User: The target is FlbT, a flagellar biosynthesis repressor from Alphaproteobacteria, and the binder is a nanobody.

Target sequence: MPLKINVKPGEKFVVNGAVMVAGKKGASLVLQNEATILLGKDIMQEEDANTPAKRIYFTILLMYLDQDESDQYRNTFLELVESFLEATTFKEVRMTLLNIVQDVNEKRFYRALKTCKALMNYESEILKIGTPAAVGS

Starting nanobody: QVQLQESGGGLVQAGGSLRLSCAASGNILILSVMGWYRQAPGKEREFVAAIKRSGIADYADSVKGRFTISRDNAKNTVYLQMNSLKPEDTAVYYCASILYDYWGQGTQVTVSS

Here is the predicted structure of the unmutated complex.
């Protein structure tokens, strides 16, 4: 099924791992086939990475956007994951983290980012009810 | 360097049991989360079980209640006790240092109907 996407002027987006910046007029694109896509809101800014799960997401995003140099972020990623694993008592969270690690190790960064959004959703719900789910919460 | 060597695979009838072993050598930090994965012909490698150095274990839904992962930290050895085996459990089983992406060469498990 064709997918229509619209990108604002100057906005970054990613299609199949290629990082693009829309020109001064923006862009309107129709994808004729399936593709992996990150749009503006999926590209988290550093100042917004203010929870353990968001910091993991941001670190994976840096690997995806800078794939030739992704190894520079690997130690930070592993430290964040180990800290999260030590802090959580929830099986679903531990399993999600292991899936993210497997995807990152195999350089499947897009899939890792999608899985990490689920982790961020779990984190958000737990914070609403006051149950600890992450390092430093 | 980390080296992982699996053993204990073989042929077993459905309903039977096997115990896999994974002898590990390497830095203690690299062995913090150990686990088992399996791969059937033509399929992607799938998660089976993981165990932290503390002994906390997690399992794939398909094996929960039938498989038990354990570790002996003094021997740097990880075990997978597989009970109530089904033909669907037939695969090559791999030991892994999950976070650091170290893998053994695998051991074949075949469950006949």
């Amino acid at each position: 099924m064709p997918l229509k996407i619209n990108v604002k002027p100057g906005e970054k987006f990613v299609v199949n791992g290629a990082v693009m910046v829309a020109g001064k007029k923006g862009a309107s694109l129709v994808l004729q086939n399936e593709a992996t896509i990150l749009l503006g809101k999926d590209i988290m800014q550093e100042e917004d990475a203010n929870t353990p799960a968001k910091r993991i997401y941001f670190t994976i995003l840096l690997m995806y956007l800078d794939q030739d140099e992704s190894d520079q972020y690997r130690n930070t990623f592993l430290e964040l994951v180990e800290s999260f694993l030590e802090a959580t008592t929830f099986k679903e969270v531990r399993m999600t983290l292991l899936n993210i690690v497997q995807d990152v190790n195999e350089k499947r960064f897009y899939r890792a980012l999608k899985t990490c959004k689920a982790l961020m959703n779990y984190e958000s719900e737990i914070l609403k009810i006051g149950t600890p789910a992450a390092v430093g919460s | 360097q980390v080296q992982l060597q699996e053993s204990g695979g073989g042929l077993v009838q459905a309903g039977g049991s096997l115990r896999l072993s994974c002898a590990a050598s390497g830095n203690i930090l690299i062995l913090s989360v150990m686990g088992w994965y399996r791969q059937a012909p033509g399929k992607e490698r799938e998660f089976v079980a993981a165990i932290k150095r503390s002994g906390i274990a997690d399992y794939a839904d398909s094996v929960k209640g039938r498989f038990t992962i354990s570790r002996d930290n003094a021997k740097n050895t990880v075990y997978l006790q597989m009970n109530s085996l089904k033909p669907e459990d037939t695969a090559v089983y791999y030991c892994a240092s999950i976070l650091y992406d170290y893998w053994g060469q695998g051991t074949q498990v075949t469950v006949s109907s």

Where does the nanobody sit?

Advisor: It is modelled on a helical surface that includes the target's L78, L85, M95, L98 and V101, the acidic E82 and E86, and the basic R74, K91 and R94. Every structure and binding outcome here is computed, not measured. Numbering runs sequentially along each chain, with no antibody scheme. Each round is compared with the incumbent, the best design so far.

User: The first round makes binder substitutions L29→R in CDR1 and S54→R in CDR2. Neither original residue has a steady target contact. What happens?

Advisor: The pair is expected to enhance affinity and becomes the incumbent. R29 forms a salt bridge with target E82, R54 grazes target E86, and binder I56 now packs against target R94. Positive charge plausibly suits this acidic patch, though neither substitution can claim the credit alone.

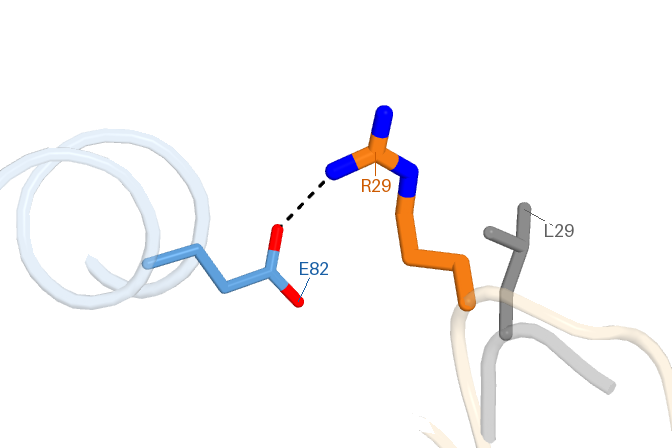
L29→R beside target E82, with the old side chain gray, the new one orange and target residues blue. Each close-up shows one of several predicted models, with close polar atoms joined by dashes; some don't hold up in repeat predictions, and the text doesn't count them.

User: Next come I56→G in CDR2 and Y100→R in CDR3. I56 rests on target R94, while Y100 packs against target L78 and hydrogen-bonds to E82.

Advisor: The predicted effect is strongly negative, and the model finds no reliable placement. Glycine removes a packing side chain and arginine puts charge beside a leucine, so either could be responsible.

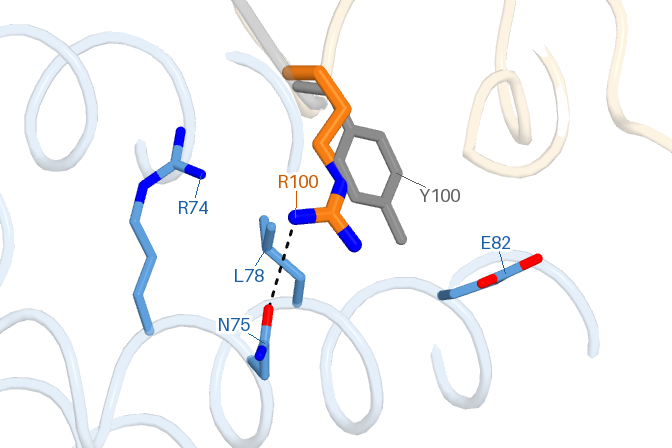
Y100→R with target R74, N75, L78 and E82.

User: What about D58→T in CDR2 with D101→A in CDR3? D58 has a salt bridge to target R94 and touches M95, and D101 lies against target N105.

Advisor: This ranks far lower, with no trustworthy pose. Threonine cannot make the salt bridge, which is a plausible cost, but the alanine may contribute too.

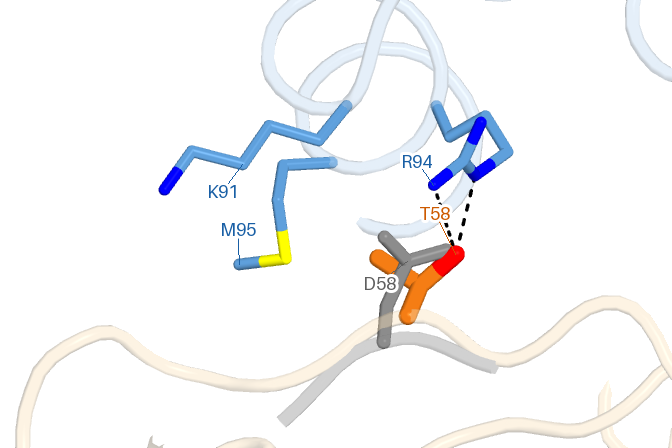
D58→T with target K91, R94 and M95.

User: Take R29→K and Y100→V. Both old residues engage target E82, and Y100 also covers L78.

Advisor: They are predicted to impair binding severely, and the complex is too uncertain to read. Lysine keeps the charge, whereas valine lacks tyrosine's reach and hydroxyl, which makes valine the likelier suspect.

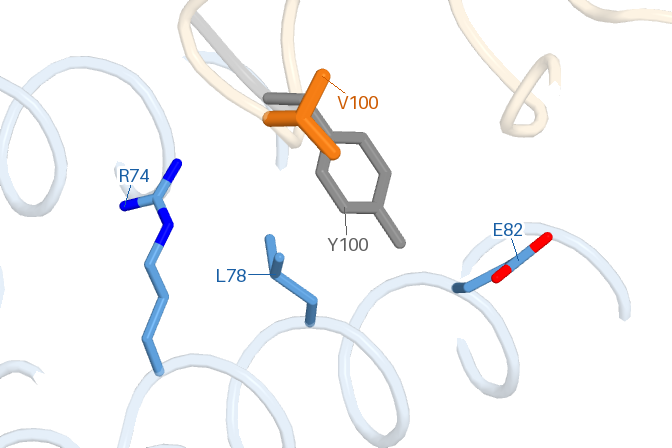
Y100→V with target R74, L78 and E82.

User: Suppose I56, on target R94, takes I56→T, while Y100, on target L78 and E82, again takes Y100→R?

Advisor: A large drop in affinity is expected, again without a dependable pose. Keeping a branched side chain at 56 does not rescue the arginine variant.

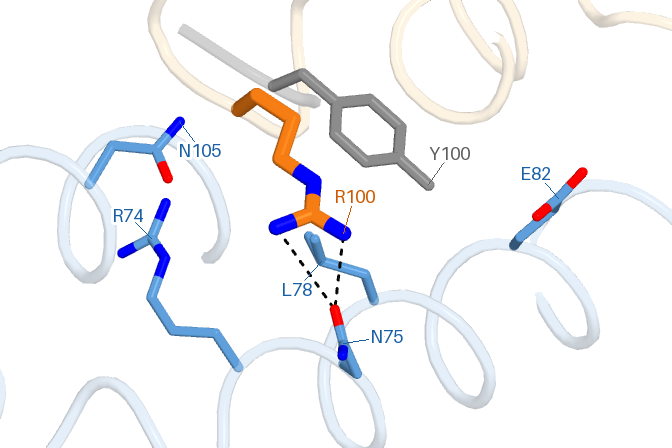
Y100→R with target R74, N75, L78, E82 and N105.

User: Now A57→E in CDR2 joins Y100→F. A57 only brushes target R94, and Y100 puts its ring on target L78 and its hydroxyl near E82.

Advisor: The design ranks far below the incumbent and cannot be docked with confidence. Phenylalanine retains the ring, so the hydroxyl may matter, or the new acid beside binder D58 may be disruptive.

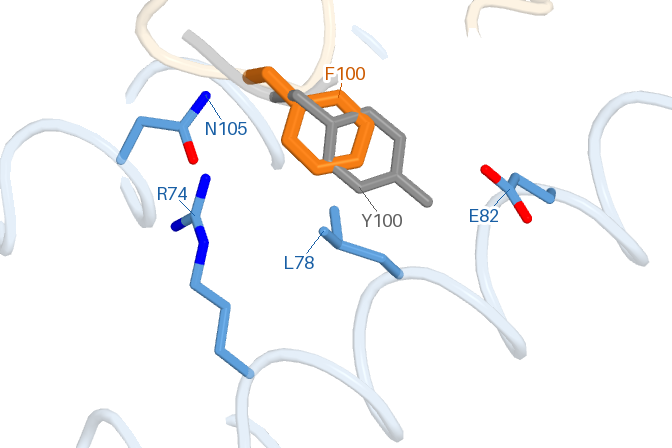
Y100→F, laid onto the earlier design's pose, with target R74, L78, E82 and N105.

User: How do I98→R and L99→Y in CDR3 fare? Their backbones hydrogen-bond to target N105 and R74 respectively, and L99 packs against target E82, L85 and V101.

Advisor: They are expected to reduce affinity sharply, and no convincing pose emerges. Larger, more polar side chains may fit poorly on this partly hydrophobic surface.

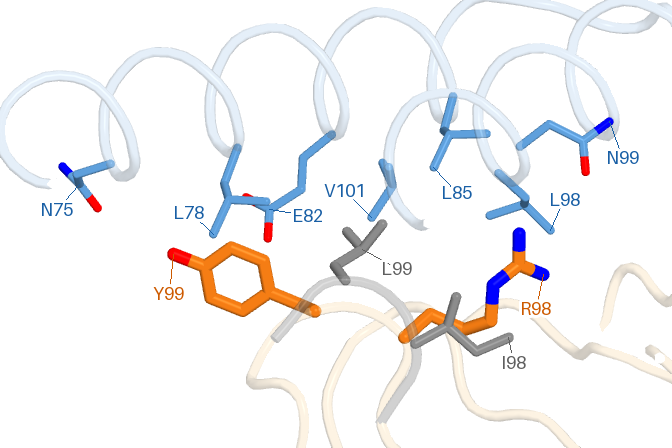
L99→Y and I98→R, laid onto the earlier design's pose, with target L78, E82, L85, L98 and V101.

User: And R29→S with R54→S? R29 has the salt bridge to target E82, and R54 skims E86.

Advisor: Predicted binding is essentially unchanged, so the incumbent stays. Neither serine makes a steady contact, but binder S32 gains a hydrogen bond to E82. That may compensate, and it suggests the arginines are dispensable.

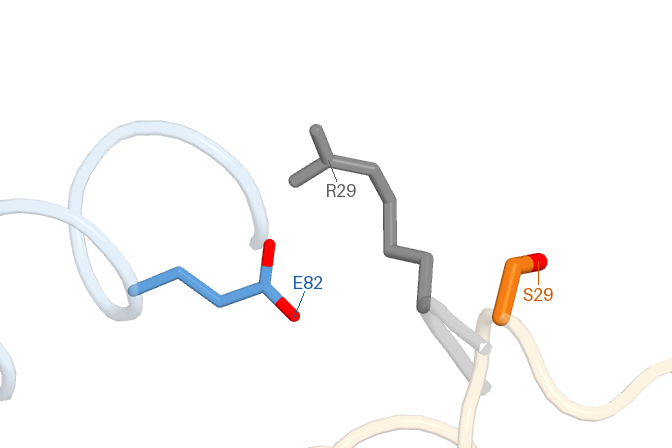
R29→S beside target E82.

User: Consider V33→D in CDR1 with R54→K. V33 lightly touches target L85 and L98, and R54 lightly touches E86.

Advisor: The predicted effect is heavily negative, with no credible placement. Since R54 appears dispensable, the likelier cause is aspartate's charge next to the target's leucines.

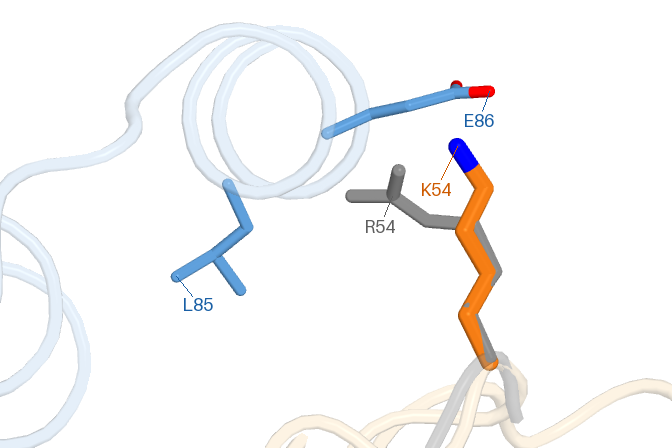
R54→K, laid onto the earlier design's pose, with target L85 and E86.

User: What of I56→N and Y100→S, replacing the residues that sit on target R94 and on L78 and E82?

Advisor: This variant ranks much lower, and its pose is unresolved. Smaller polar residues probably cannot supply the same packing. Every Y100 replacement so far loses the pose, though always alongside another substitution.

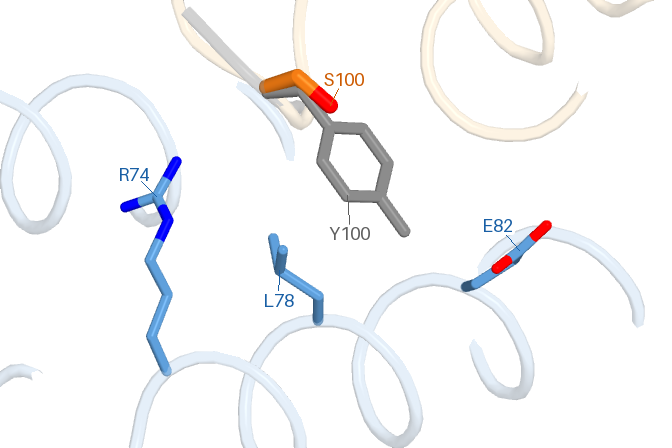
Y100→S with target R74, L78 and E82.

User: Here are I56→A and D58→E. I56 packs on target R94, and D58 pairs with R94 while touching M95.

Advisor: Together they are predicted to impair binding greatly. A56 loses contact, while E58 keeps the salt bridge and packs against target K91, R94 and M95. The bridge alone is evidently insufficient: either isoleucine's packing or aspartate's shorter reach may be needed.

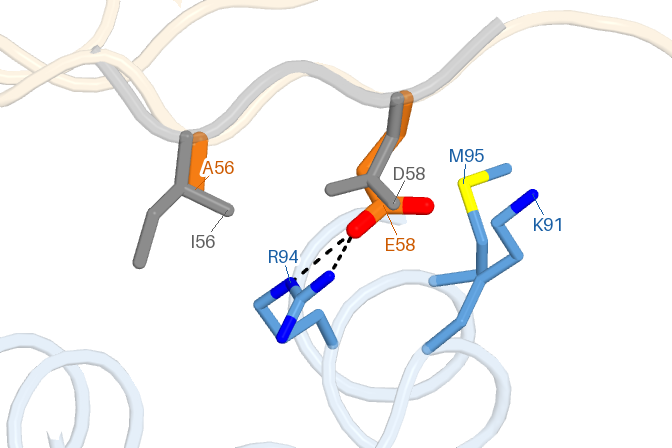
D58→E and I56→A with target K91, R94 and M95.

User: Then R29→Y and R54→Q, where the arginines bridge to target E82 and graze E86?

Advisor: These are expected to reduce affinity. Neither new residue holds a steady contact. Lost charge cannot be the whole explanation, because serines were tolerated. The difference may be that S32 gains no compensating hydrogen bond here.

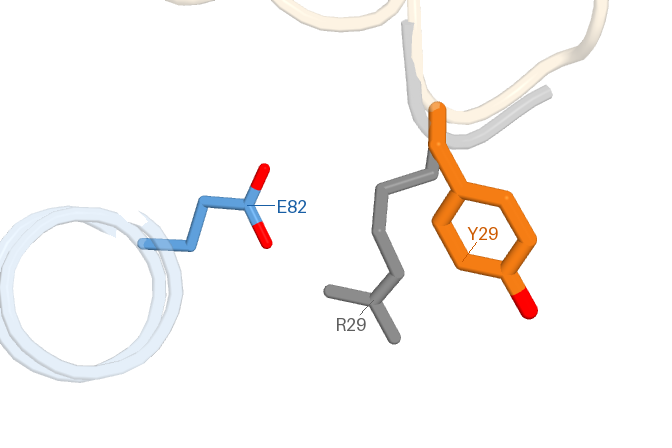
R29→Y beside target E82.

User: How about A57→Y with D101→S? A57 is at the fringe of target R94, and D101 rests against target N105.

Advisor: The design ranks lower. Both new residues keep those contacts, and binder Y59 gains a backbone hydrogen bond to target K91, but binder I98 loses its backbone bond to N105. A small shift of CDR3 could account for the predicted loss.

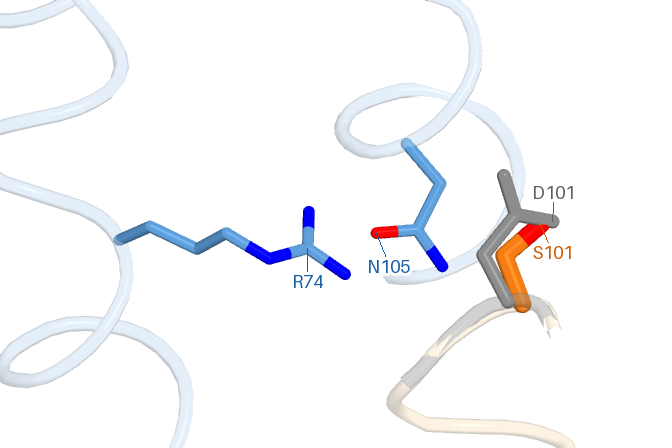
D101→S with target R74 and N105.

User: Another pair is R29→K with L99→I. R29 pairs with target E82, and L99 packs against target E82, L85 and V101, with a backbone bond to R74.

Advisor: The predicted effect is large and negative. K29 makes no steady contact, though binder S32 bonds to E82. I99 packs against L78, E82 and L85, leaves V101, and moves its backbone bond to N105. Since S32 seemed to cover for R29 earlier, isoleucine's different branching is the likelier cause.

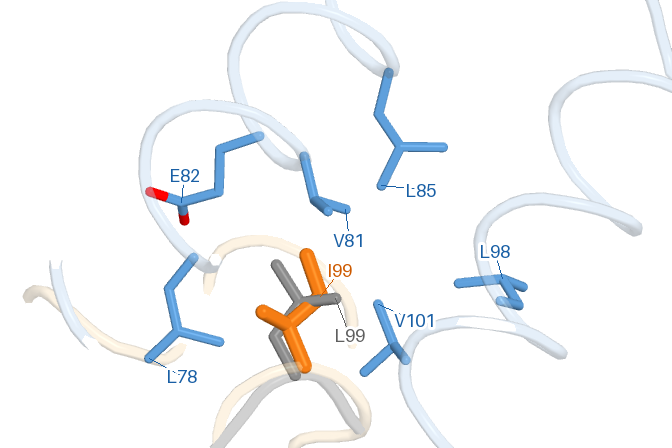
L99→I with target L78, V81, E82, L85, L98 and V101.

User: What follows from K52→L and R54→S in CDR2? K52 hydrogen-bonds to the backbone of target L85, and R54 just reaches E86.

Advisor: They are predicted to improve binding, and this becomes the incumbent. L52 packs against L85 and E86, and S54 hydrogen-bonds to E86. Binder D58 trades target M95 for K91, Y59 gains a backbone bond to K91, and L99 leaves L85. Leucine probably suits the hydrophobic L85 and may let the serine approach E86, but neither substitution is tested alone.

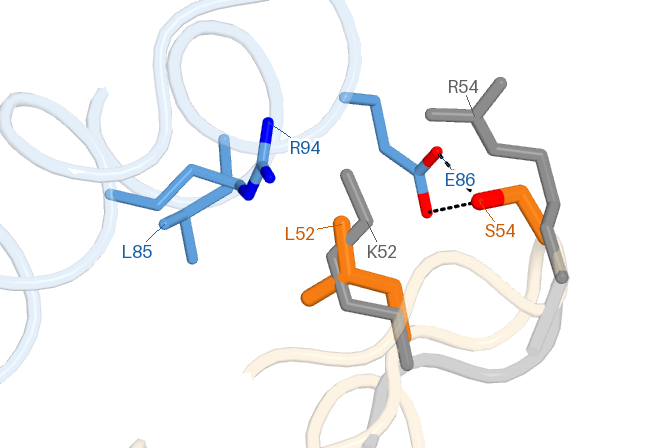
K52→L and R54→S with target L85, E86 and R94.

User: And S32→Y in CDR1 with L99→F? S32 now rests on target E82, while L99 packs against E82 and V101 and bonds through its backbone to N105.

Advisor: This ranks below the incumbent. Y32 packs against E82 and E86 and hydrogen-bonds to E86. F99 spreads over target L78, V81, E82, L85 and V101, its backbone bond switching to R74, and binder D58 regains M95. However, L52 and S54 both lose E86, so the added bulk may displace useful CDR2 contacts.

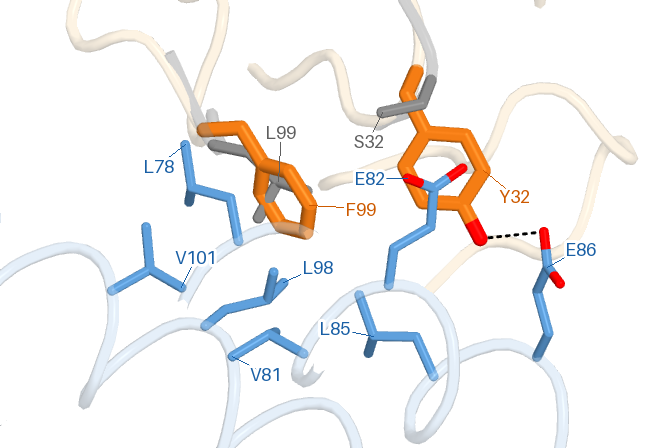
L99→F and S32→Y with target L78, V81, E82, L85, E86 and V101.

User: Which design is best overall?

Advisor: It is the one carrying L29→R and K52→L, with position 54 back at its original serine. It ranks far above the start in predicted binding, and its modelled interface is moderately confident.

Final nanobody: QVQLQESGGGLVQAGGSLRLSCAASGNIRILSVMGWYRQAPGKEREFVAAILRSGIADYADSVKGRFTISRDNAKNTVYLQMNSLKPEDTAVYYCASILYDYWGQGTQVTVSS

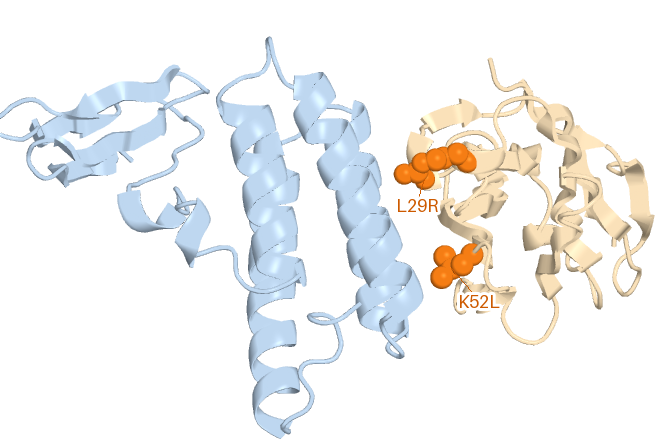
The whole final complex, with the target pale blue, the binder pale orange and side chains that differ from the start as orange spheres.

User: So what does this target want from a binder?

Advisor: The predictions favor hydrophobic packing bordered by well-placed polar groups, although paired substitutions leave individual contributions uncertain.

In CDR3, they favor tyrosine at 100 over target L78, leucine at 99 against E82 and V101, and isoleucine at 98 on target L98. The backbones of 98 and 99 bond to target N105, with binder D101 alongside.

In CDR2, they favor leucine at 52 against target L85, a small hydrogen-bonding serine at 54 for E86, and isoleucine at 56 with aspartate at 58 around R94. Framework F47 covers target M95. In CDR1, serine at 32 sits against E82, while R29 seems optional and is not among the final model's steady contacts.

They argue against replacing Y100, reshaping L99, shrinking I56, altering D58 or putting charge at 33 or 98. Extra contacts from bulky side chains are no guarantee of better predicted binding, particularly when existing hydrogen bonds are lost in exchange.